# Mutations in a minibinder against a bacterial PqqD family protein

The target was a bacterial PqqD family protein.

Target sequence: MKIKENITIKQIGDESILVANDGQQISYTRVISLNSSAEFLIAGSFGNDFTVEDWAERLAERYGIDRSRAMADARALVDKLIQAGVLYE

Starting binder: QNLKALLKSESKEALLFIYRLIARALPGEPPELATRFFFVLIFDYGMKNPEKLANIFIKIVIEENKIPDPEKFLKEQRETFERYKNNPELYRTE

Predicted starting complex, target first:
């Protein structure tokens, strides 16, 4: 999986957001609020292929959670980001 | 800066300050992006009267950007507001 090239992370005050811009058509721009774990995974993945397992390992290392919970959390996030058009396979 | 504390004051001065933070973080972006982020804030923070705050903020965006067709812009942003209100999956990762 990869993050689409038109995706950026922005910091506004104490918030982090994804901005998706499909060229100059404003109706297709998406703004998605990020929690800290989503921001951590996305920021480290621009320009790279990755798997759900890669993200699970990063979550387990970063947050000290067991592998099965990290895998469930990574799967849920990947599925949401694919549905939102942020990731492609 | 704590956006939730600013927004809870519900003052026009606080909303203008929030707009200027957004504009500074998103230079050269369309003004619709600022209103969309503001909508995410008011829904995520569970503001009591999000429609009132949204309307004030849209008018700030119109004035600060000298929007050529302010009635069309307002209508379009109100449509986006209703879409976000009814569909939180459009702007959340959780």
């Amino acid at each position: 999986m990869k993050i689409k090239e038109n995706i950026t992370i922005k910091q506004i005050g104490d918030e982090s957001i994804l901005v998706a811009n499909d060229g100059q058509q404003i109706s297709y721009t998406r703004v998605i609020s990020l929690n800290s774990s989503a921001e951590f995974l996305i920021a480290g993945s621009f320009g790279n292929d990755f798997t759900v397992e890669d993200w699970a390992e990063r979550l387990a290392e970063r947050y000290g959670i067991d592998r099965s919970r990290a895998m469930a959390d990574a799967r849920a996030l990947v599925d949401k980001l694919i549905q939102a058009g942020v990731l492609y396979e | 800066q704590n956006l939730k504390a600013l927004l809870k004051s519900e003052s026009k001065e606080a909303l203008l300050f929030i707009y200027r933070l957004i504009a500074r973080a998103l230079p050269g972006e369309p003004p619709e992006l600022a209103t969309r982020f503001f909508f995410v804030l008011i829904f995520d923070y569970g503001m009591k009267n999000p429609e009132k705050l949204a309307n004030i903020f849209i008018k700030i965006v119109i004035e600060e950007n000298k929007i050529p067709d302010p009635e069309k812009f307002l209508k379009e942003q109100r449509e986006t507001f209703e879409r976000y209100k009814n569909n939180p999956e459009l702007y959340r990762t959780e």

All structures and binding outcomes here were computed, not measured.

1. The first step paired Q1R with I22F. Binder Gln1 shared a backbone hydrogen bond with target Asp14, and Ile22, in the binder's second helix, rested on target Ile12. Swapping these in left an about equally good predicted binder. Arg1 only grazed Asp14, while Phe22 kept the Ile12 contact, so either hydrophobic side chain seemed to serve. The start remained the running best.

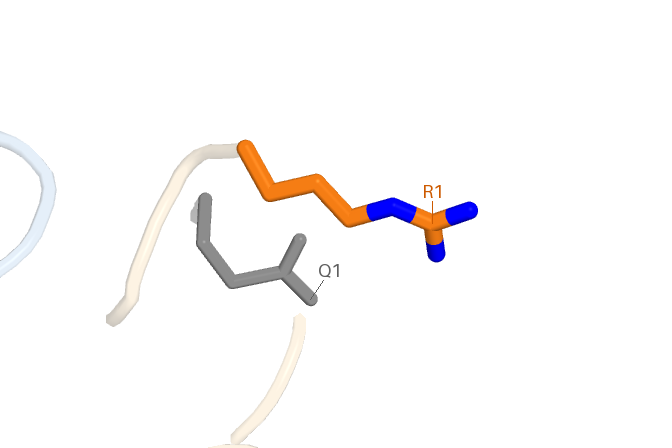
Q1R, with the old side chain gray and the new orange; target residues, blue in close-ups, are too distant to appear here. These views use one predicted model apiece and draw its polar contacts as dashes; the discussion ignores those that don't recur across predictions.

2. Next came L21F and L33M. Binder Leu21 brushed target Ile12, and Leu33, in the binder's third helix, lay against target Val31. Incorporating both sharply reduced predicted affinity. The variant could not be placed reliably on the target, leaving no contacts to explain the loss.

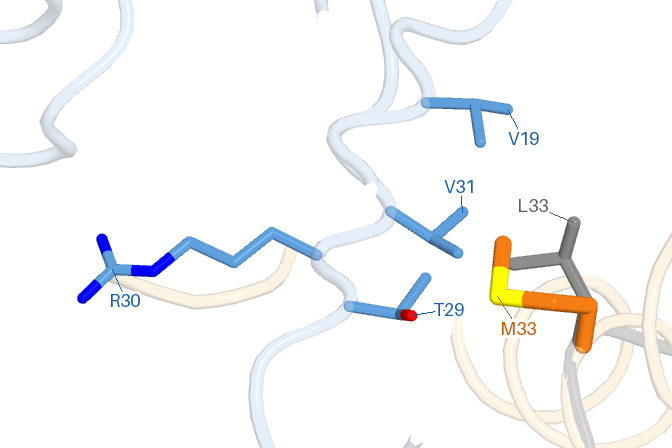
L33M overlaid on the earlier pose, with target Val19, Thr29, Arg30 and Val31.

3. A25L and L41H changed two helical binder residues: Ala25, against target Ile12, and Leu41, against target Glu15. The variant was predicted to be strongly affinity-lowering. No dependable binding mode emerged. A polar ring may have suited position 41 poorly, but this pair could not establish that.

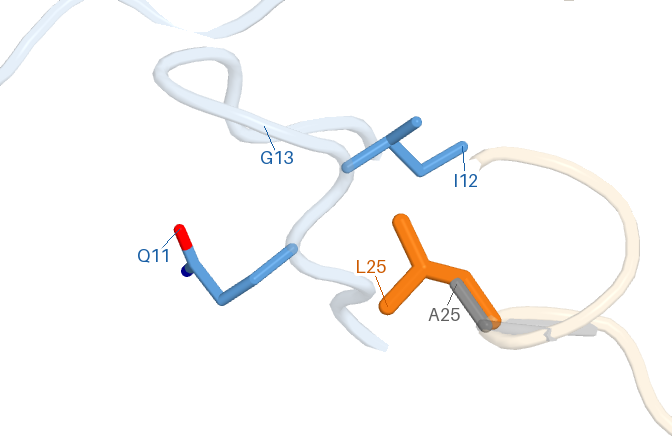
A25L overlaid on the earlier pose, with target Gln11, Ile12 and Gly13.

4. Q1H and E32W replaced binder Gln1, bonded to the backbone of target Asp14, and binder Glu32, which had no consistent partner. Scoring suggested essentially unchanged predicted binding. His1 kept the bond, and Trp32 reached from the third helix to target Ile26 and Thr29, apparently adding surface of little value.

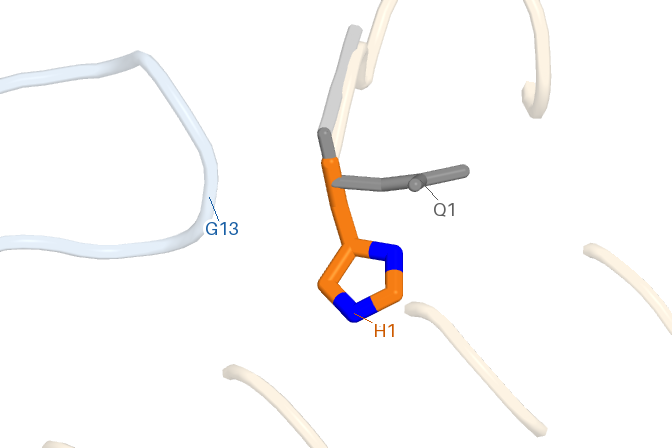
Q1H beside target Gly13.

5. Q1R returned with Y45H. Binder Gln1 held the backbone of target Asp14, and Tyr45, in the binder's third helix, hydrogen-bonded to target Glu15. The variant showed similar modelled binding. His45 preserved the Glu15 bond, suggesting that another donor could substitute, while Arg1 only skimmed target Gly13 and Asp14.

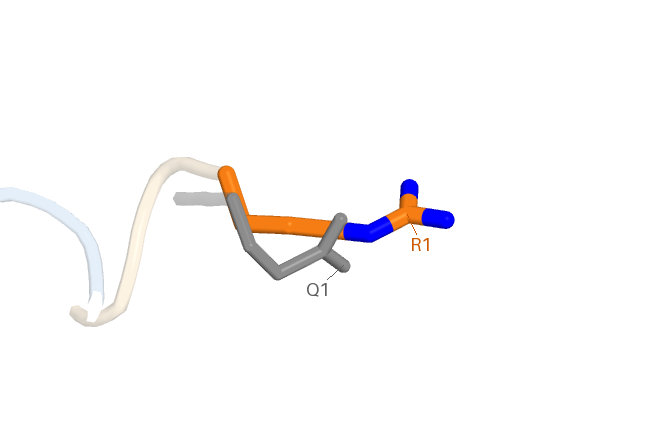
Q1R, with no target residue near enough to draw.

6. L33Y and V40Y put tyrosines into the binder's third helix, where Leu33 leaned on target Val31 and Val40 just reached target Val31 and Ser33. Swapping them in gave a weaker predicted binder. Its placement was uncertain, so crowding by the larger rings was only a guess.

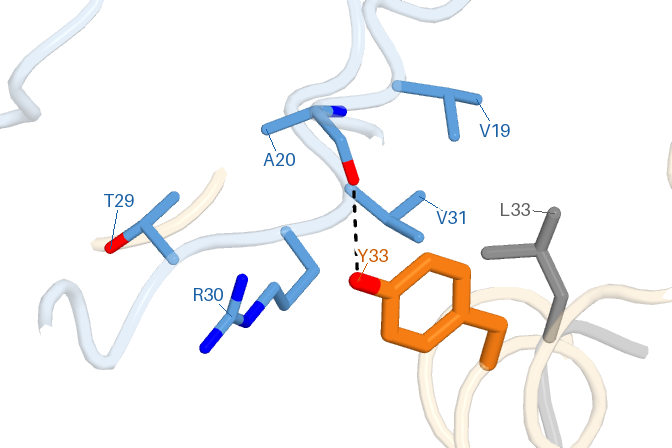
L33Y with target Val19, Ala20, Thr29, Arg30 and Val31.

7. L3F and E94Q altered both ends of the binder. Leu3 nestled against target Ile12, Gly13 and Glu15 and made a backbone hydrogen bond to target Asp14; binder Glu94 bonded to target Asn35. Incorporating the pair hardly altered computed affinity. Phe3 kept the packing, but the backbone bonds to Asp14 disappeared. New bonds, from Gln94 to target Lys80 and binder Asp44 to target Ser33, may have compensated.

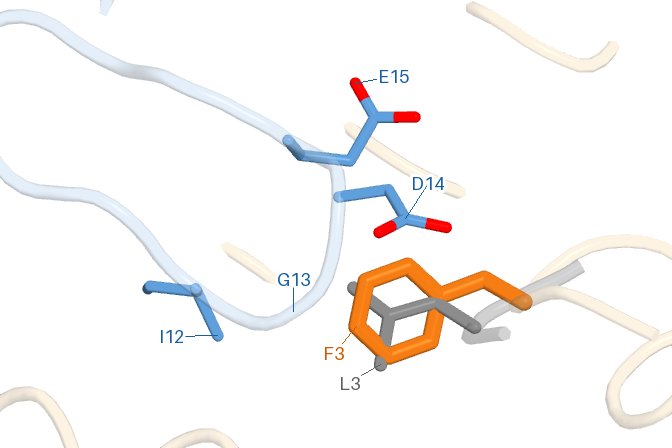
L3F with target Ile12, Gly13, Asp14 and Glu15.

8. A25L was now combined with R92M, in the binder's tail. Ala25 sat on target Ile12, and Arg92 grazed target Ile32. The variant was classed as affinity-preserving in the prediction. Leu25 kept Ile12 and made a backbone bond to target Lys10, while Met92 settled against target Ile32 and Lys80. Possibly offsetting this, the bonds to target Asp14 were lost and binder Asp44 approached the like-charged target Glu15. Tolerance of Leu25 here pointed toward L41H as the trouble in step 3.

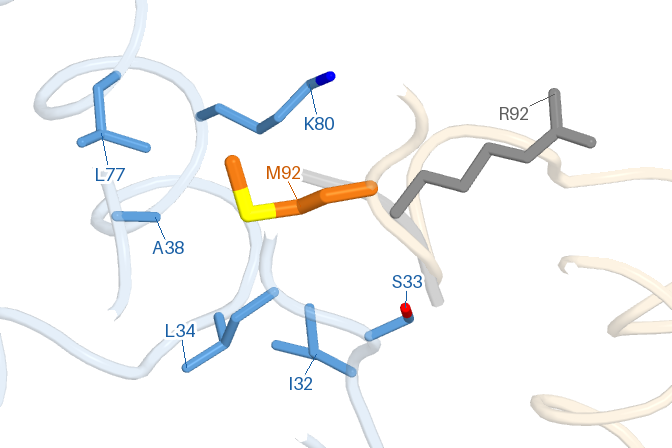
R92M with target Ile32, Ser33, Leu34, Ala38, Leu77 and Lys80.

9. N49D and Y91R lay in binder loops. Asn49 had no lasting target contact, whereas Tyr91 paired backbone to backbone with target Ser33. Scoring suggested little change in predicted binding. Asp49 stayed unengaged, and Arg91 only brushed target Val31 and Ser33, so that backbone bond seemed dispensable in this background.

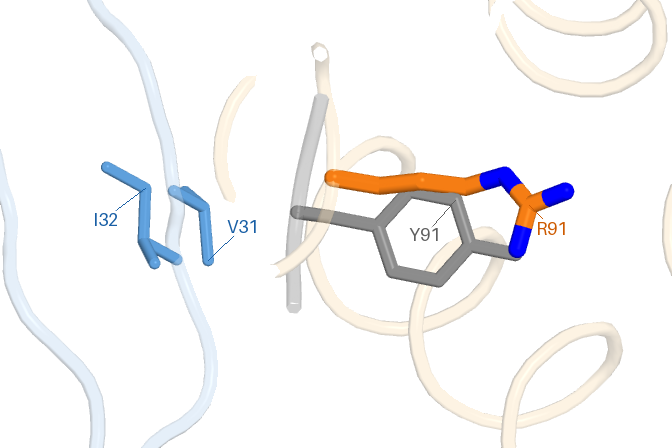
Y91R with target Val31 and Ile32.

10. L26F came with D44K. Leu26, in the loop after the binder's second helix, touched target Lys10 and Ile12; Asp44, in its third helix, scarcely reached target Ser33. The variant showed far better predicted binding and became the running best. Phe26 extended its packing to target Ile17 and Val19. Lys44 formed a salt bridge with target Glu15 and a hydrogen bond to Ser33, and the tail gained backbone bonds to target Lys80. Fuller coverage of the hydrophobic strands and a complementary charge both plausibly helped, though their shares could not be separated.

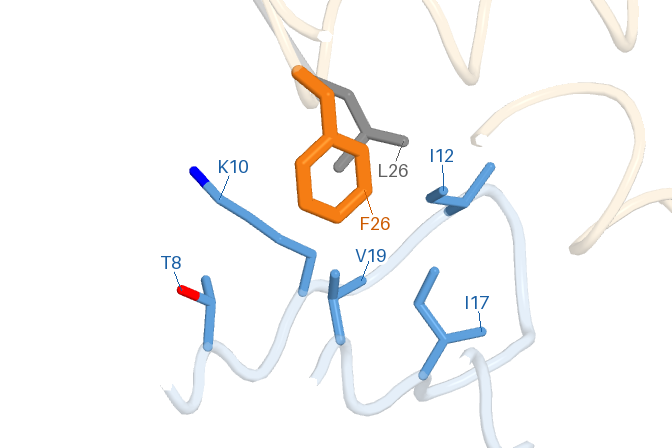
L26F with target Thr8, Lys10, Ile12, Ile17 and Val19.

11. With Phe26 and Lys44 carried forward, L21Q and Y91R were added. Binder Leu21 lightly touched target Ile12, and binder Tyr91 still bonded to target Ser33. Swapping these in left a weaker predicted binder. Gln21 stayed marginal, Arg91 found no stable partner, and binder Phe26 lost target Ile17. Since Y91R had been tolerated in step 9, the cost may have come from L21Q or depended on the new background.

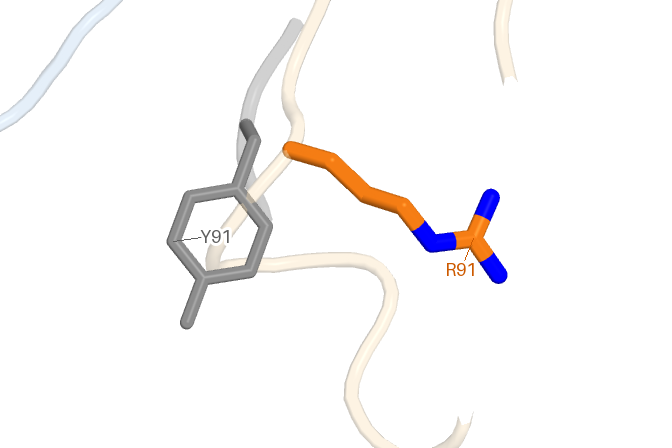
Y91R with the old binder overlaid on the new pose and no target residue near enough to draw.

12. Y91R was then paired with Q1S. In the running best, Gln1 only grazed target Asp14, while Tyr91 held the backbone of target Ser33. Incorporating both greatly reduced predicted affinity. Ser1 gained a hydrogen bond to Asp14, but Arg91 merely skimmed target Ile32, and the tail lost backbone bonds to target Ser33 and Lys80. Two losses sharing Y91R suggested that arginine unsettled this particular tail arrangement.

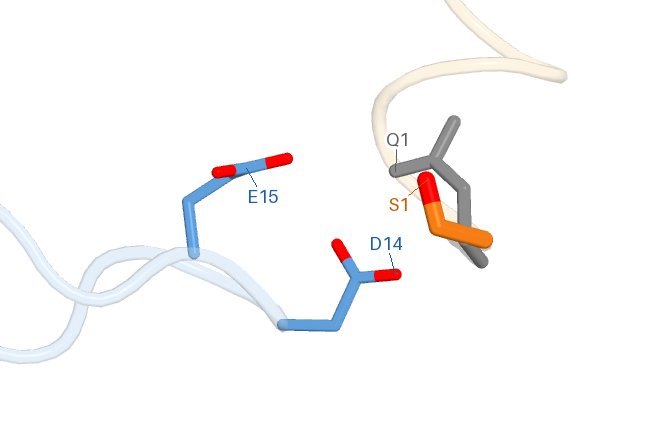
Q1S with target Asp14 and Glu15.

13. F37I and T93L followed. Phe37, in the binder's third helix, covered target Ile12, Glu15, Ile17 and Val31. Binder Thr93 hydrogen-bonded to target Ser33 and Asn35 and touched target Leu34, Ala38 and Leu77. The variant was predicted to be affinity-enhancing, and both mutations joined the running best. Ile37 retained only Ile17 and Val31, while binder Val40 closed onto Val31. Leu93 lay against target Ile32, Lys80 and Leu81, with a backbone bond to Lys80. Nonpolar packing between target strand and helix may have outweighed the lost polar bonds, or the smaller residue 37 may have seated the binder better.

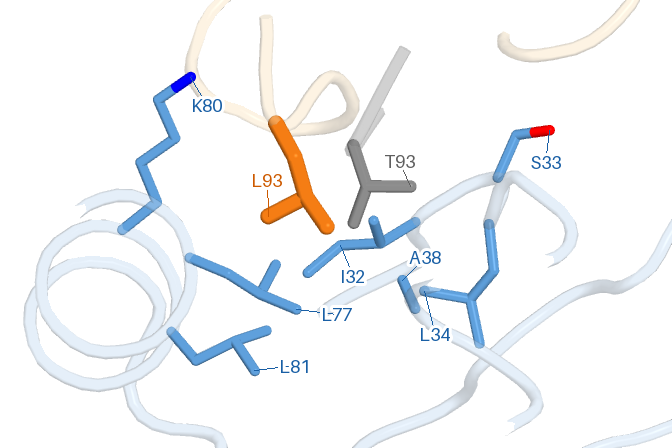
T93L with target Ile32, Ser33, Leu34, Ala38, Leu77, Lys80 and Leu81.

14. L21F and A25L enlarged two side chains in the binder's second helix. Leu21 brushed target Ile12 and Gly13, and Ala25 now rested on target Lys10. Scoring suggested about the same predicted binding, and neither was kept. Both new residues met Ile12, but binder Gln1 and Leu3 lost their backbone bonds to target Asp14, perhaps cancelling the gain. This cast suspicion on L33M in step 2, although the background differed.

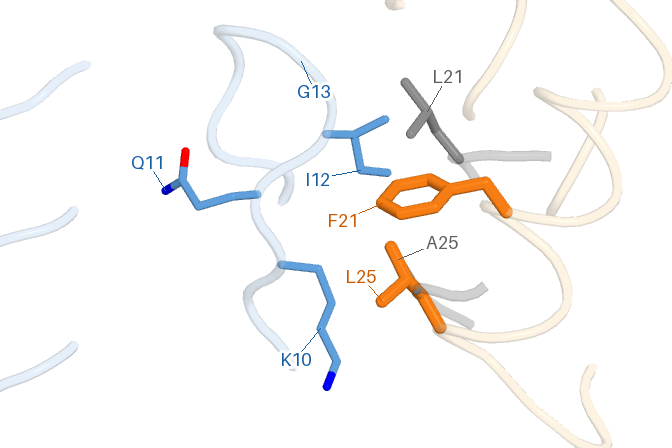
A25L and L21F with target Lys10, Gln11, Ile12 and Gly13.

15. F26R and I37A replaced binder Phe26, which covered target Lys10, Ile12 and Val19, and binder Ile37, which met target Ile17 and Val31. The variant showed far poorer modelled binding. Arg26 brought a positive charge close to Lys10, and Ala37 hardly reached Ile12 and Val31. Repulsion and lost hydrophobic packing were the likely causes, despite a new salt bridge from binder Glu29 to Lys10.

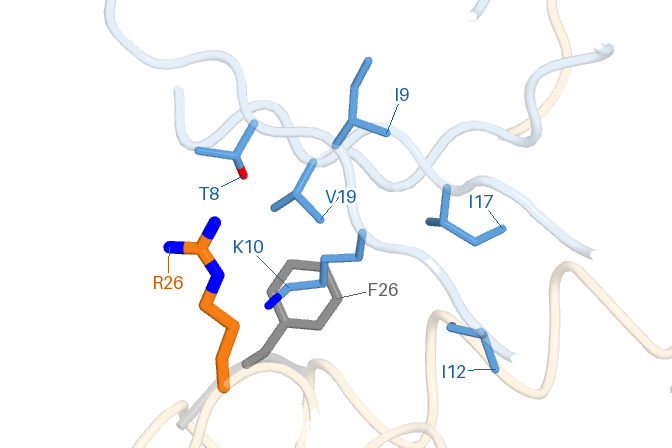
F26R with target Thr8, Ile9, Lys10, Ile12, Ile17 and Val19.

16. L90M and Y91F changed the binder's tail. Leu90 made a backbone bond to target Arg30, and Tyr91 now only skimmed target Arg30 through Ser33. Swapping them in left a comparable predicted binder, so the running best stood. Phe91 regained the backbone bond with Ser33, while Met90 and binder Glu89 lost theirs to Arg30, apparently an even trade.

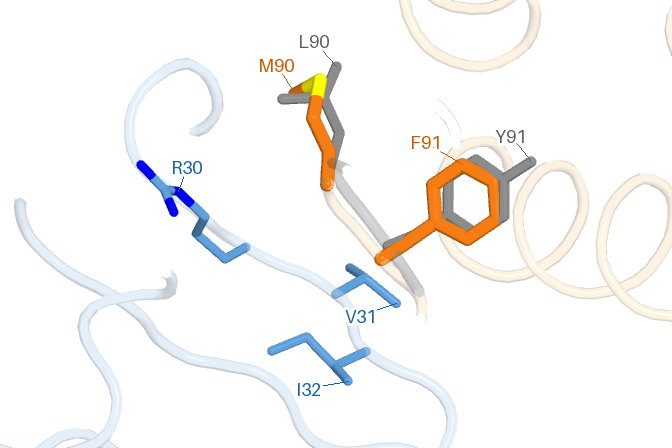
Y91F and L90M with target Arg30, Val31 and Ile32.

The best design overall came from step 13. It carried L26F, F37I, D44K and T93L, and was predicted to bind far better than the start, with a confidently modelled interface.

Final binder: QNLKALLKSESKEALLFIYRLIARAFPGEPPELATRIFFVLIFKYGMKNPEKLANIFIKIVIEENKIPDPEKFLKEQRETFERYKNNPELYRLE

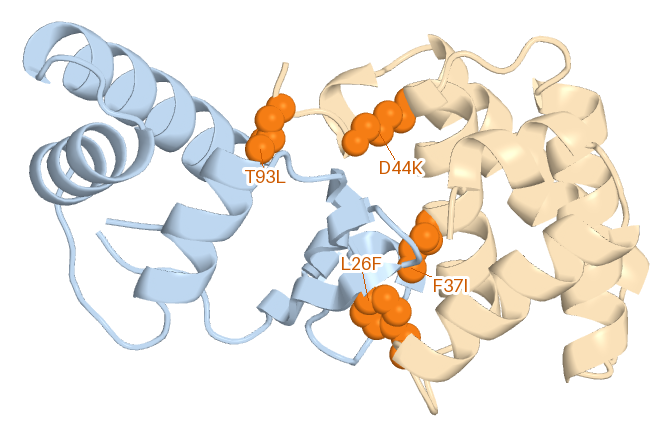
The whole final complex, with the target pale blue, the binder pale orange and side chains that differ from the start as orange spheres.

The predictions favored hydrophobic cover for the target's strand residues Ile12, Ile17, Val19 and Val31. The binder supplied it with an aromatic ring at position 26 and a medium aliphatic side chain at 37, supported by Leu3, Ile22, Leu33 and Val40. Around target Glu15, they favored a positive charge at binder position 44, leucine at 41 and a hydrogen-bond donor at 45. In the tail, the favored design set leucine at 93 against target Ile32, Lys80 and Leu81. Because the mutations came in pairs, each individual preference remained an inference.

Extra bulk at binder positions 21, 22, 25 and 32 brought no evident predicted gain. The combinations to avoid included arginine at 26, beside target Lys10, with alanine at 37, and those that replaced binder Leu33 or Leu41. Once Phe26 and Lys44 were present, the predictions also disfavored both pairs that put arginine at 91.